# Shaping a nanobody against a CD3324 family protein

An isoleucine stands out from a helix at the center of this binding site, with a leucine beside it and charged residues nearby. It belongs to our target, a CD3324 family protein from Terrisporobacter glycolicus, of which this sequence may be one domain.

Target sequence: MEGGYIYIPKKNKKSWGENTNTKNELKKRNEEILIKYSGGISVKDLANEYYLTQSSIRRIIRSLKK

Starting nanobody: QVQLVESGGGSVQAGGSLRLSCAASGYTSSISAMGWFRQAPGKEREGVAALSTDDGRTYYADSVKGRFTVSLDNAKNTVYLQMNSLKPEDTALYYCAALRFHYDGDRFYGYDYYWGQGTQVTVSA

Backbone model:
């Protein structure tokens, strides 16, 4: 598995009631990723910035209508 | 739905400058970002610069950072690309693009681009 895959730790300790905000935050994150990608930011740089694997970045871009 | 009309392309010597314009019309209030892509012969279309319409933040490809500036005139619904210190490798067909996100309820379903017809930029050595 890729070493930059940080966001899985939602199963770690999380006792805050941020459930609705978490869903909205992920939606906004993916929009930002796509806008940055459209501006020419590389998959590698996006993976580094968002602490995701390059595969995860490509999946986000691919799952959005390309 | 959204129409994009580019202008400002042309031929220039290396080191020169050009300013591209892209006028948007139609349902522009639904557009989440505007920007510029380019495609050189035999290459894939690539992002060059984008501007988020929500917060005005701009993003650039590494190859153009510091040389190109994207901006938006909200009153005219026009996005610009100021291209300075042009190099032969900047030669390409430049497309204005508008990005719209699609939602199914709260679920982010996907996205679409609206494209202009493109304007040619040619940079000679």
């Amino acid at each position: 598995m890729e070493g930059g895959y940080i966001y899985i730790p939602k199963k770690n300790k999380k006792s805050w009631g941020e459930n609705t905000n978490t869903k909205n935050e992920l939606k906004k994150r993916n929009e930002e990723i796509l806008i940055k990608y459209s501006g020419g930011i590389s998959v590698k740089d996006l993976a580094n910035e968002y602490y995701l694997t390059q595969s995860s970045i490509r999946r986000i871009i691919r799952s959005l209508k390309k | 739905q959204v129409q994009l009309v580019e202008s400002g392309g042309g031929s220039v010597q290396a080191g020169g400058s050009l300013r591209l314009s892209c006028a948007a019309s139609g349902y522009t209030s639904s557009i989440s970002a505007m920007g510029w892509f380019r495609q050189a012969p035999g290459k894939e279309r690539e992002g060059v610069a984008a501007l988020s319409t929500d917060d005005g933040r701009t993003y650039y490809a590494d190859s153009v950072k510091g040389r190109f500036t994207v901006s938006l005139d909200n009153a005219k619904n026009t996005v610009y690309l100021q291209m300075n210190s042009l190099k032969p490798e900047d030669t390409a067909l430049y497309y204005c693009a508008a990005l719209r996100f699609h939602y199914d309820g709260d679920r982010f379903y996907g996205y679409d681009y609206y494209w202009g017809q493109g304007t040619q930029v040619t940079v000679s050595a």

Numbering is sequential along each chain, not by an antibody scheme. All structures here are predicted, and every effect comes from comparing modelled interfaces rather than from measurement.

At the start, the binder's A33, Y59, L99 and F101 gather around that isoleucine, target I35, while the binder's CDR3 loop reaches across target L34 toward L64 and K65. Each trial alters the binder's best design so far, the incumbent, and is compared with it.

## 1. Y111→K

Y111→K in CDR3 is predicted to destabilize the complex. The tyrosine lies against target L34, L64 and K65, whereas the lysine variant has no reliable pose. A flexible, positive chain probably suits neither the leucines nor the neighboring lysine. The starting design remains the incumbent.

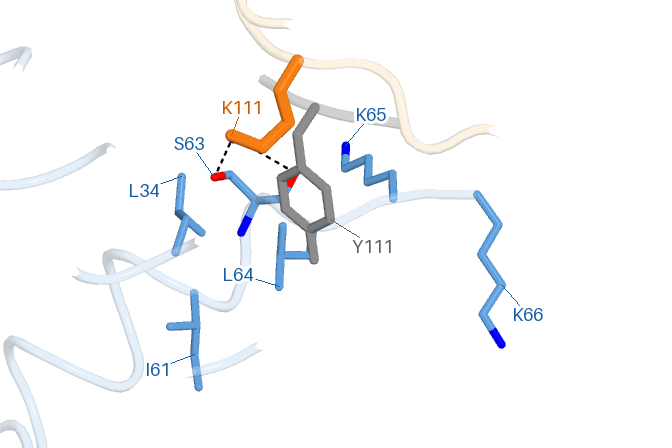
Y111→K beside target L34, L64 and K65, with the old side chain gray, the new one orange and target residues blue. The close-ups each come from a single predicted structure, whose polar contacts are dashed; some don't hold up in repeat predictions, and the text doesn't count them.

## 2. Y59→R and Y109→L

Y59→R in CDR2 and Y109→L in CDR3 are together disfavored by the calculation. Y59 rests on target I35 and K36, while Y109 has no lasting contact. Arginine might be repelled by K36, but the variant cannot be placed with confidence, and neither substitution is tested alone.

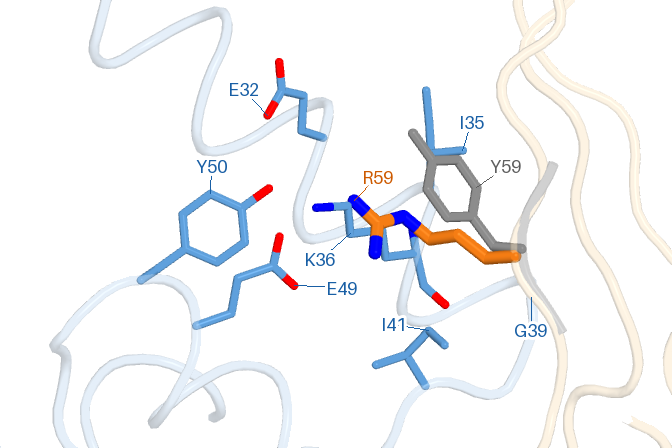
Y59→R, overlaid on the earlier pose, near target I35 and K36.

## 3. L99→Y and Y111→F

With L99→Y and Y111→F, both in CDR3, computed binding goes down. L99 nestles against target L34 and I35, where a larger, polar-tipped ring may be hard to fit. Position 111 loses its hydroxyl too, and the uncertain pose leaves the cause open.

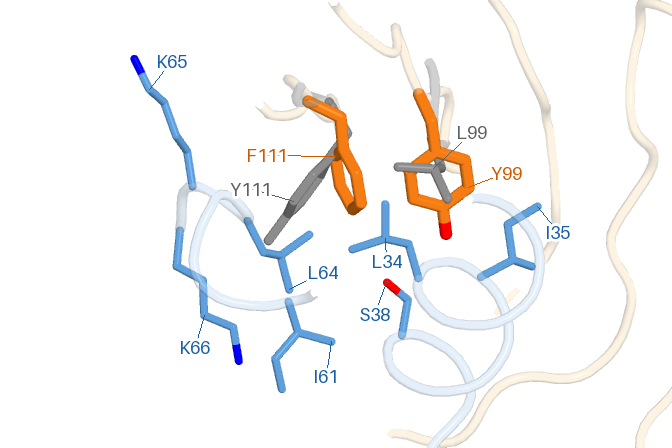
L99→Y and Y111→F with target L34, I35, L64 and K65.

## 4. A50→P and Y111→W

A50→P in CDR2, combined with Y111→W, is computed to be unfavorable. A50 only grazes target I35, S38 and G39, but proline could distort the binder strand that carries it. No dependable pose emerges to show whether that, or the larger ring at 111, is responsible.

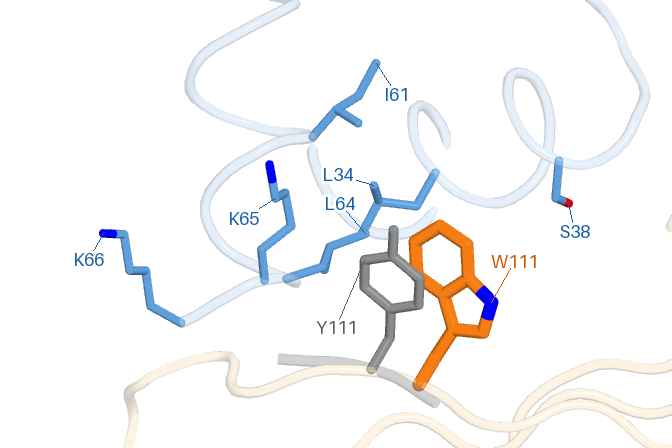
Y111→W near target L34, L64 and K65.

## 5. F108→A and Y111→F

F108→A in CDR3, paired with Y111→F, leaves predicted binding about unchanged. Alanine gives up the contact with target L64, while F111 covers target L34, S63 and L64. Binder L99 loses target I35, but binder Y109 now meets target K27 and E31, hydrogen-bonding to the latter. Gains and losses seem to cancel, and the incumbent stays.

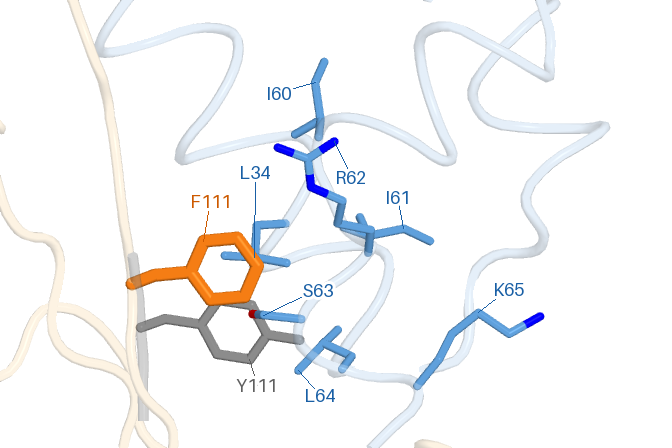
Y111→F among target L34, S63 and L64.

## 6. F101→L

On its own, F101→L in CDR3 is predicted to diminish binding. The phenylalanine spans target E31, L34 and I35, and with leucine the model no longer settles on a pose. Leucine is also hydrophobic, so the ring's breadth and flat shape appear to matter.

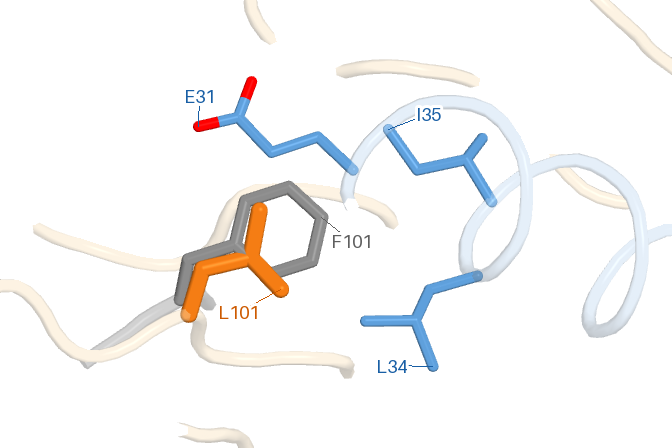
F101→L facing target E31, L34 and I35.

## 7. F101→E

F101→E is predicted to destabilize the complex severely. Again the binder's placement is uncertain. Glutamate removes the same ring and would also put a negative charge against target L34 and I35, close to the like-charged E31. That may explain why it fares worse than leucine.

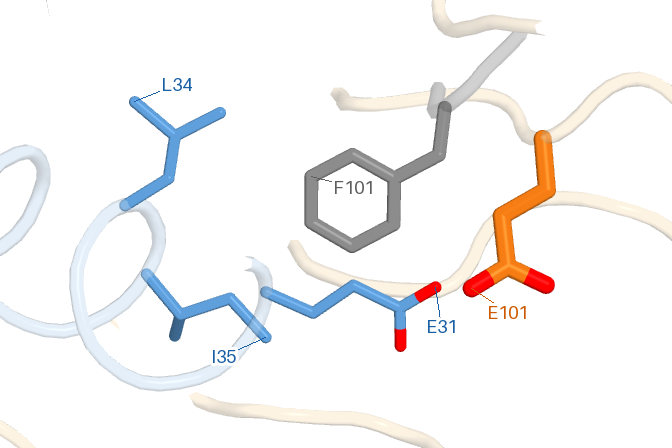
F101→E, overlaid on the earlier pose, with target E31, L34 and I35.

## 8. Y59→F and F108→P

The pair Y59→F and F108→P is disfavored by the calculation. Phenylalanine retains a ring that could lie on target I35 and K36, while proline replaces the ring touching target L64 and constrains the CDR3 backbone. Without a trustworthy pose, the two effects cannot be separated.

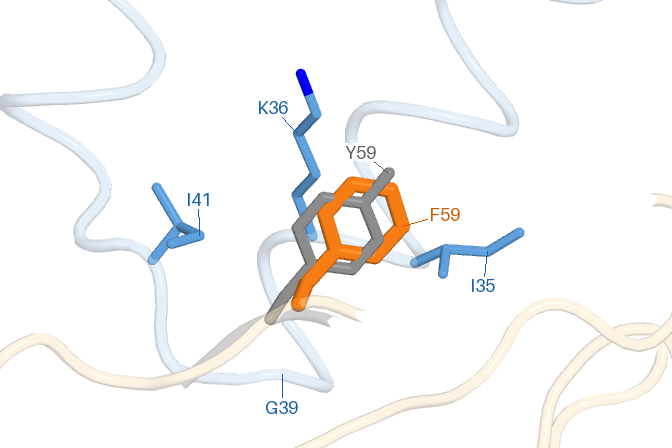
Y59→F beside target I35 and K36.

## 9. F108→Y and Y109→L

F108→Y with Y109→L makes no clear difference to computed binding. The ring at 108 moves from target L64 to K27 and E31, apparently trading one surface for another. Position 109 has no persistent partner with either side chain. The starting design is still the incumbent.

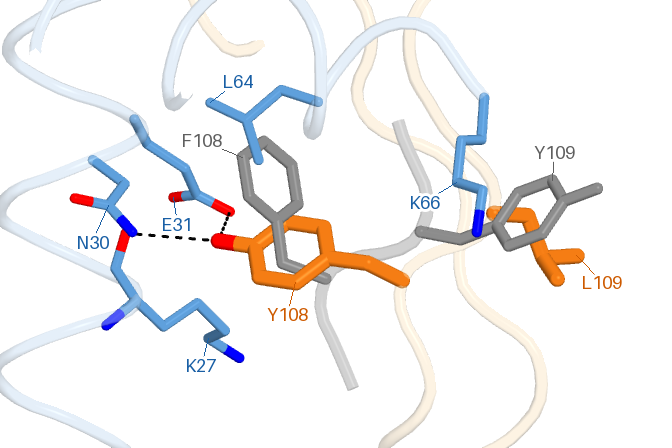
F108→Y and Y109→L near target K27, E31 and L64.

## 10. D55→S and F108→W

D55→S in CDR2 and F108→W are together predicted to stabilize the complex. Tryptophan lies on target N30 and L34 instead of L64, and binder Y111 gains target I61. Position 55 stays clear of the target, so the new packing is a plausible cause, though it is not isolated. Both substitutions enter the incumbent.

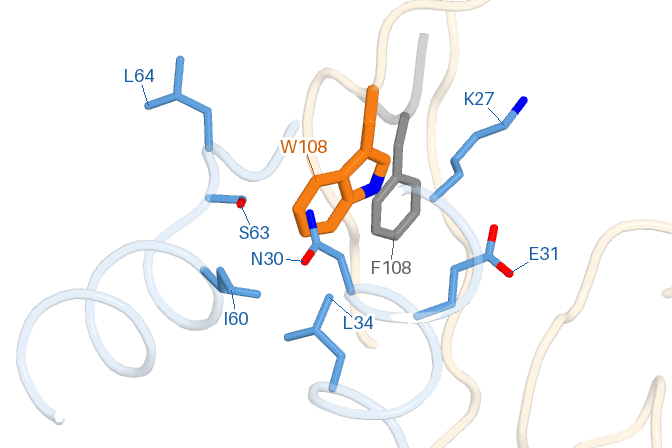
F108→W with target N30, L34 and L64.

## 11. Y111→W

Y111→W, now alone, is computed to be roughly neutral. In this incumbent, tyrosine touches target L34, I61 and S63 and hydrogen-bonds to the I61 backbone. Tryptophan keeps the packing but loses that bond, adding contacts with target G3, G4 and I6 and a backbone hydrogen bond with G4. Another aromatic ring seems acceptable here, but the incumbent keeps tyrosine.

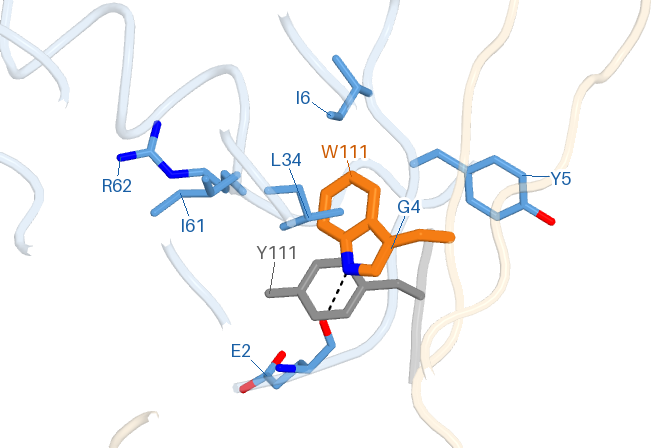
W111 replacing Y111 near target G4, I6, L34 and I61.

## 12. Y59→M and Y111→M

Under Y59→M and Y111→M, computed binding goes down sharply. The rings covering target I35 and K36 on one side, and L34 and I61 on the other, both become flexible chains, and no convincing pose remains. Hydrophobic character alone seems insufficient at one or both positions.

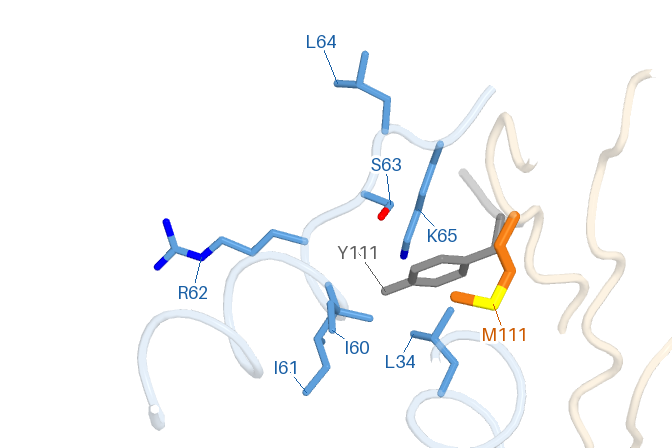
Y111→M, overlaid on the earlier pose, among target L34, I61 and S63.

## 13. A50→V

A50→V neither raises nor lowers predicted binding appreciably. Valine extends alanine's contact with target S38 to I35 and G39. Elsewhere, binder Y111 gains target L64 while binder L99 loses target L34. There appears to be room for a small branched side chain, but no net benefit, so alanine stays.

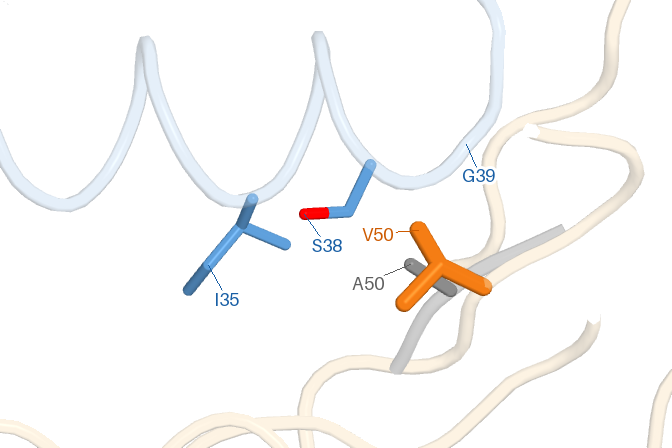
A50→V opposite target I35, S38 and G39.

## 14. H102→E and G105→D

H102→E and G105→D, both in CDR3, are jointly predicted to boost binding. E102 just brushes target K65, where histidine had no stable contact, and D105 loses glycine's faint touch on target K27. These contacts explain little, though added negative charge may complement the lysine-rich surface. Both substitutions are carried forward.

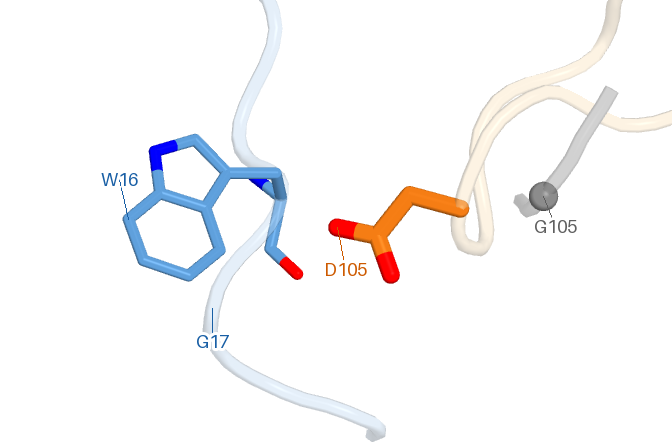
G105→D with target W16 and G17.

## 15. G110→A and Y111→M

The CDR3 substitutions G110→A and Y111→M are computed to be strongly unfavorable. Y111 in this incumbent packs against target L34, I61, S63 and L64 and hydrogen-bonds to the backbone of I61, S63 and K65. Methionine keeps only the leucine contacts. Alanine loses glycine's light contact with target S63 and K65 and may restrict the loop's bend, so either substitution could contribute.

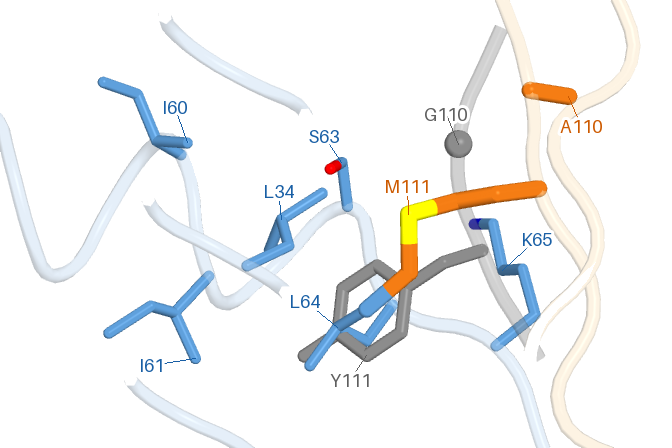
G110→A and Y111→M near target L34, I61, S63, L64 and K65.

## 16. Y59→L and Y103→Q

Y59→L with Y103→Q in CDR3 is heavily disfavored by the calculation. Y103 leans on target K27 and hydrogen-bonds to E31. Glutamine can form hydrogen bonds but lacks a flat face, as does the leucine now meant to fill Y59's place on target I35 and K36. The pose is unresolved, and so is each substitution's share.

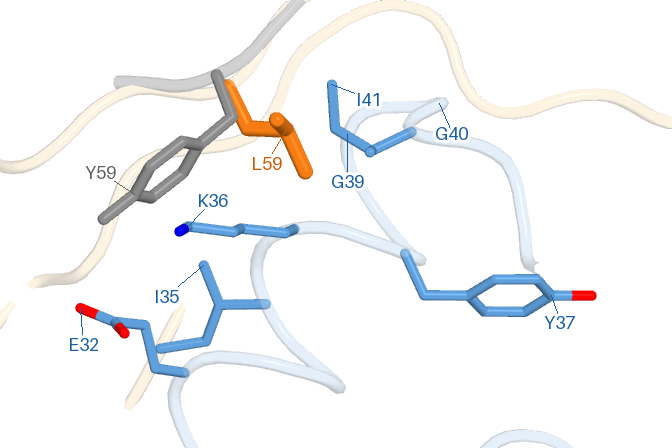
Y59→L, overlaid on the earlier pose, beside target I35 and K36.

## 17. A33→P and Y111→F

A33→P in CDR1, together with Y111→F, is predicted to diminish binding greatly. The binder shifts, and proline loses alanine's contact with target I35. F111 still packs on target L34, I61 and S63, adding R62 and a backbone bond with L64, but has no hydroxyl for the I61 backbone. F111 was tolerated in trial 5, which casts suspicion on proline, although the backgrounds differ.

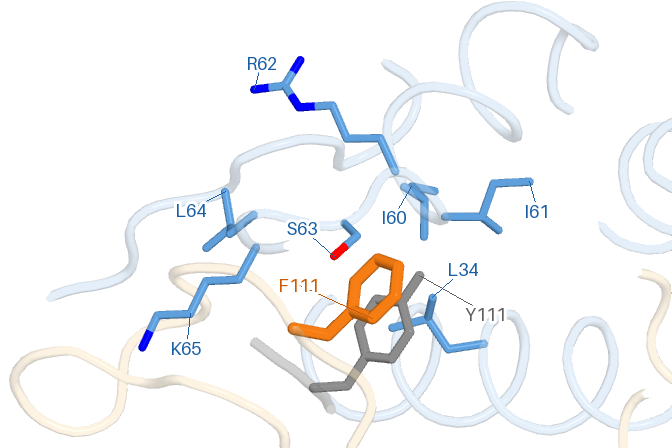
Y111→F among target L34, I61, R62, S63 and L64.

## 18. W108→L

The single substitution W108→L is predicted to stabilize the complex substantially. The pose shifts, and leucine meets target N30, E31 and L64 where tryptophan touched N30 and L34. Binder Y103 gains packing on target E31. Binder Y111 trades its packing on target S63 for K65 and gains a backbone hydrogen bond with L64.

Leucine probably fits between the target's helices in a way that lets its neighbors settle. Smaller is not automatically better, since alanine brought no gain in trial 5. This variant becomes the incumbent.

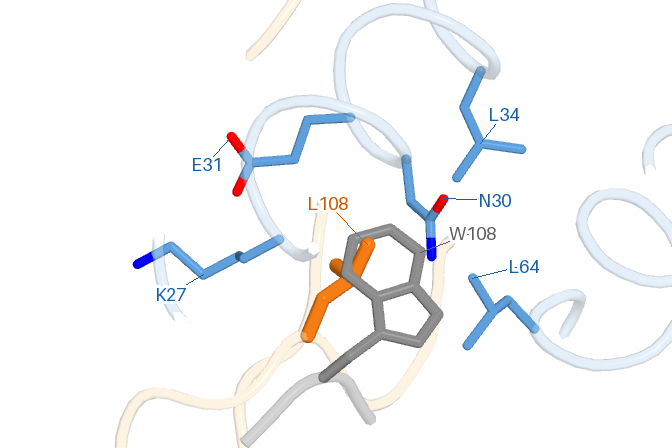
W108→L, with the old binder overlaid on the new pose, near target N30, E31, L34 and L64.

## 19. S55→L and R57→E

After S55→L and R57→E in CDR2, computed binding is essentially level. Neither position engages the target consistently, before or after. Binder Y59 picks up target I41, and binder R107 moves away from the like-charged target K23, without a net gain. The incumbent stands.

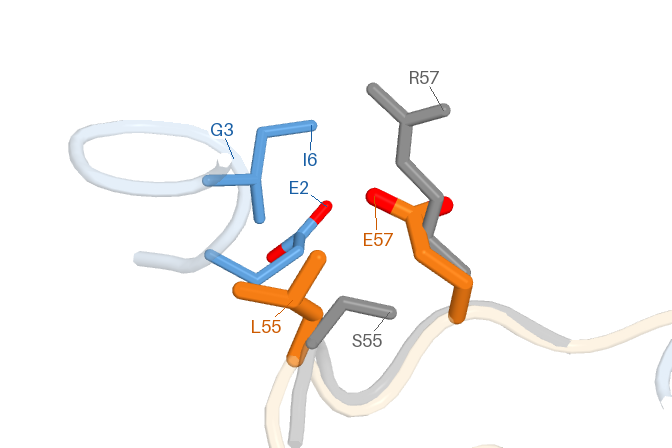
S55→L and R57→E, with the old binder overlaid on the new pose, alongside target E2, G3 and I6.

## What the predictions favor

The best design comes from trial 18 and carries D55→S, H102→E, G105→D and F108→L. Its interface is modelled with confidence, and its predicted binding is far better than the starting design's.

Final nanobody: QVQLVESGGGSVQAGGSLRLSCAASGYTSSISAMGWFRQAPGKEREGVAALSTDSGRTYYADSVKGRFTVSLDNAKNTVYLQMNSLKPEDTALYYCAALRFEYDDDRLYGYDYYWGQGTQVTVSA

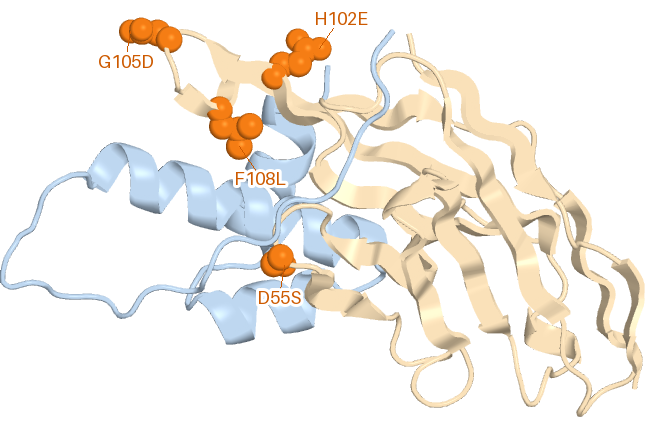
The final complex, with the target pale blue, the binder pale orange and side chains that differ from the start as orange spheres.

The predictions favor hydrophobic cover over target L34 and I35. Binder F101 spans both and does better than leucine or glutamate. Binder A33, Y59 and L99 surround I35 and are best retained, though they were only changed in unfavorable pairs.

At binder position 111, the calculation favors an aromatic ring against target L34, I61 and L64, with tyrosine also supplying a hydrogen bond to the I61 backbone. At 108, leucine clearly outperforms tryptophan, reaching target N30, E31 and L64.

Polar contacts frame this core. Binder Y103 hydrogen-bonds to target E31, Y113 to target S38, and framework A61 to the backbone of target G39. Binder D106 and D112 form salt bridges with target K27 and K65, respectively, consistent with a preference for acidic residues in CDR3.

The predictions argue against charge at binder positions 101 and 111. With less certainty, because they come from paired substitutions, they also discourage swapping the tyrosines at 59, 103 and 111 for flexible chains, or putting proline at 33, 50 or 108.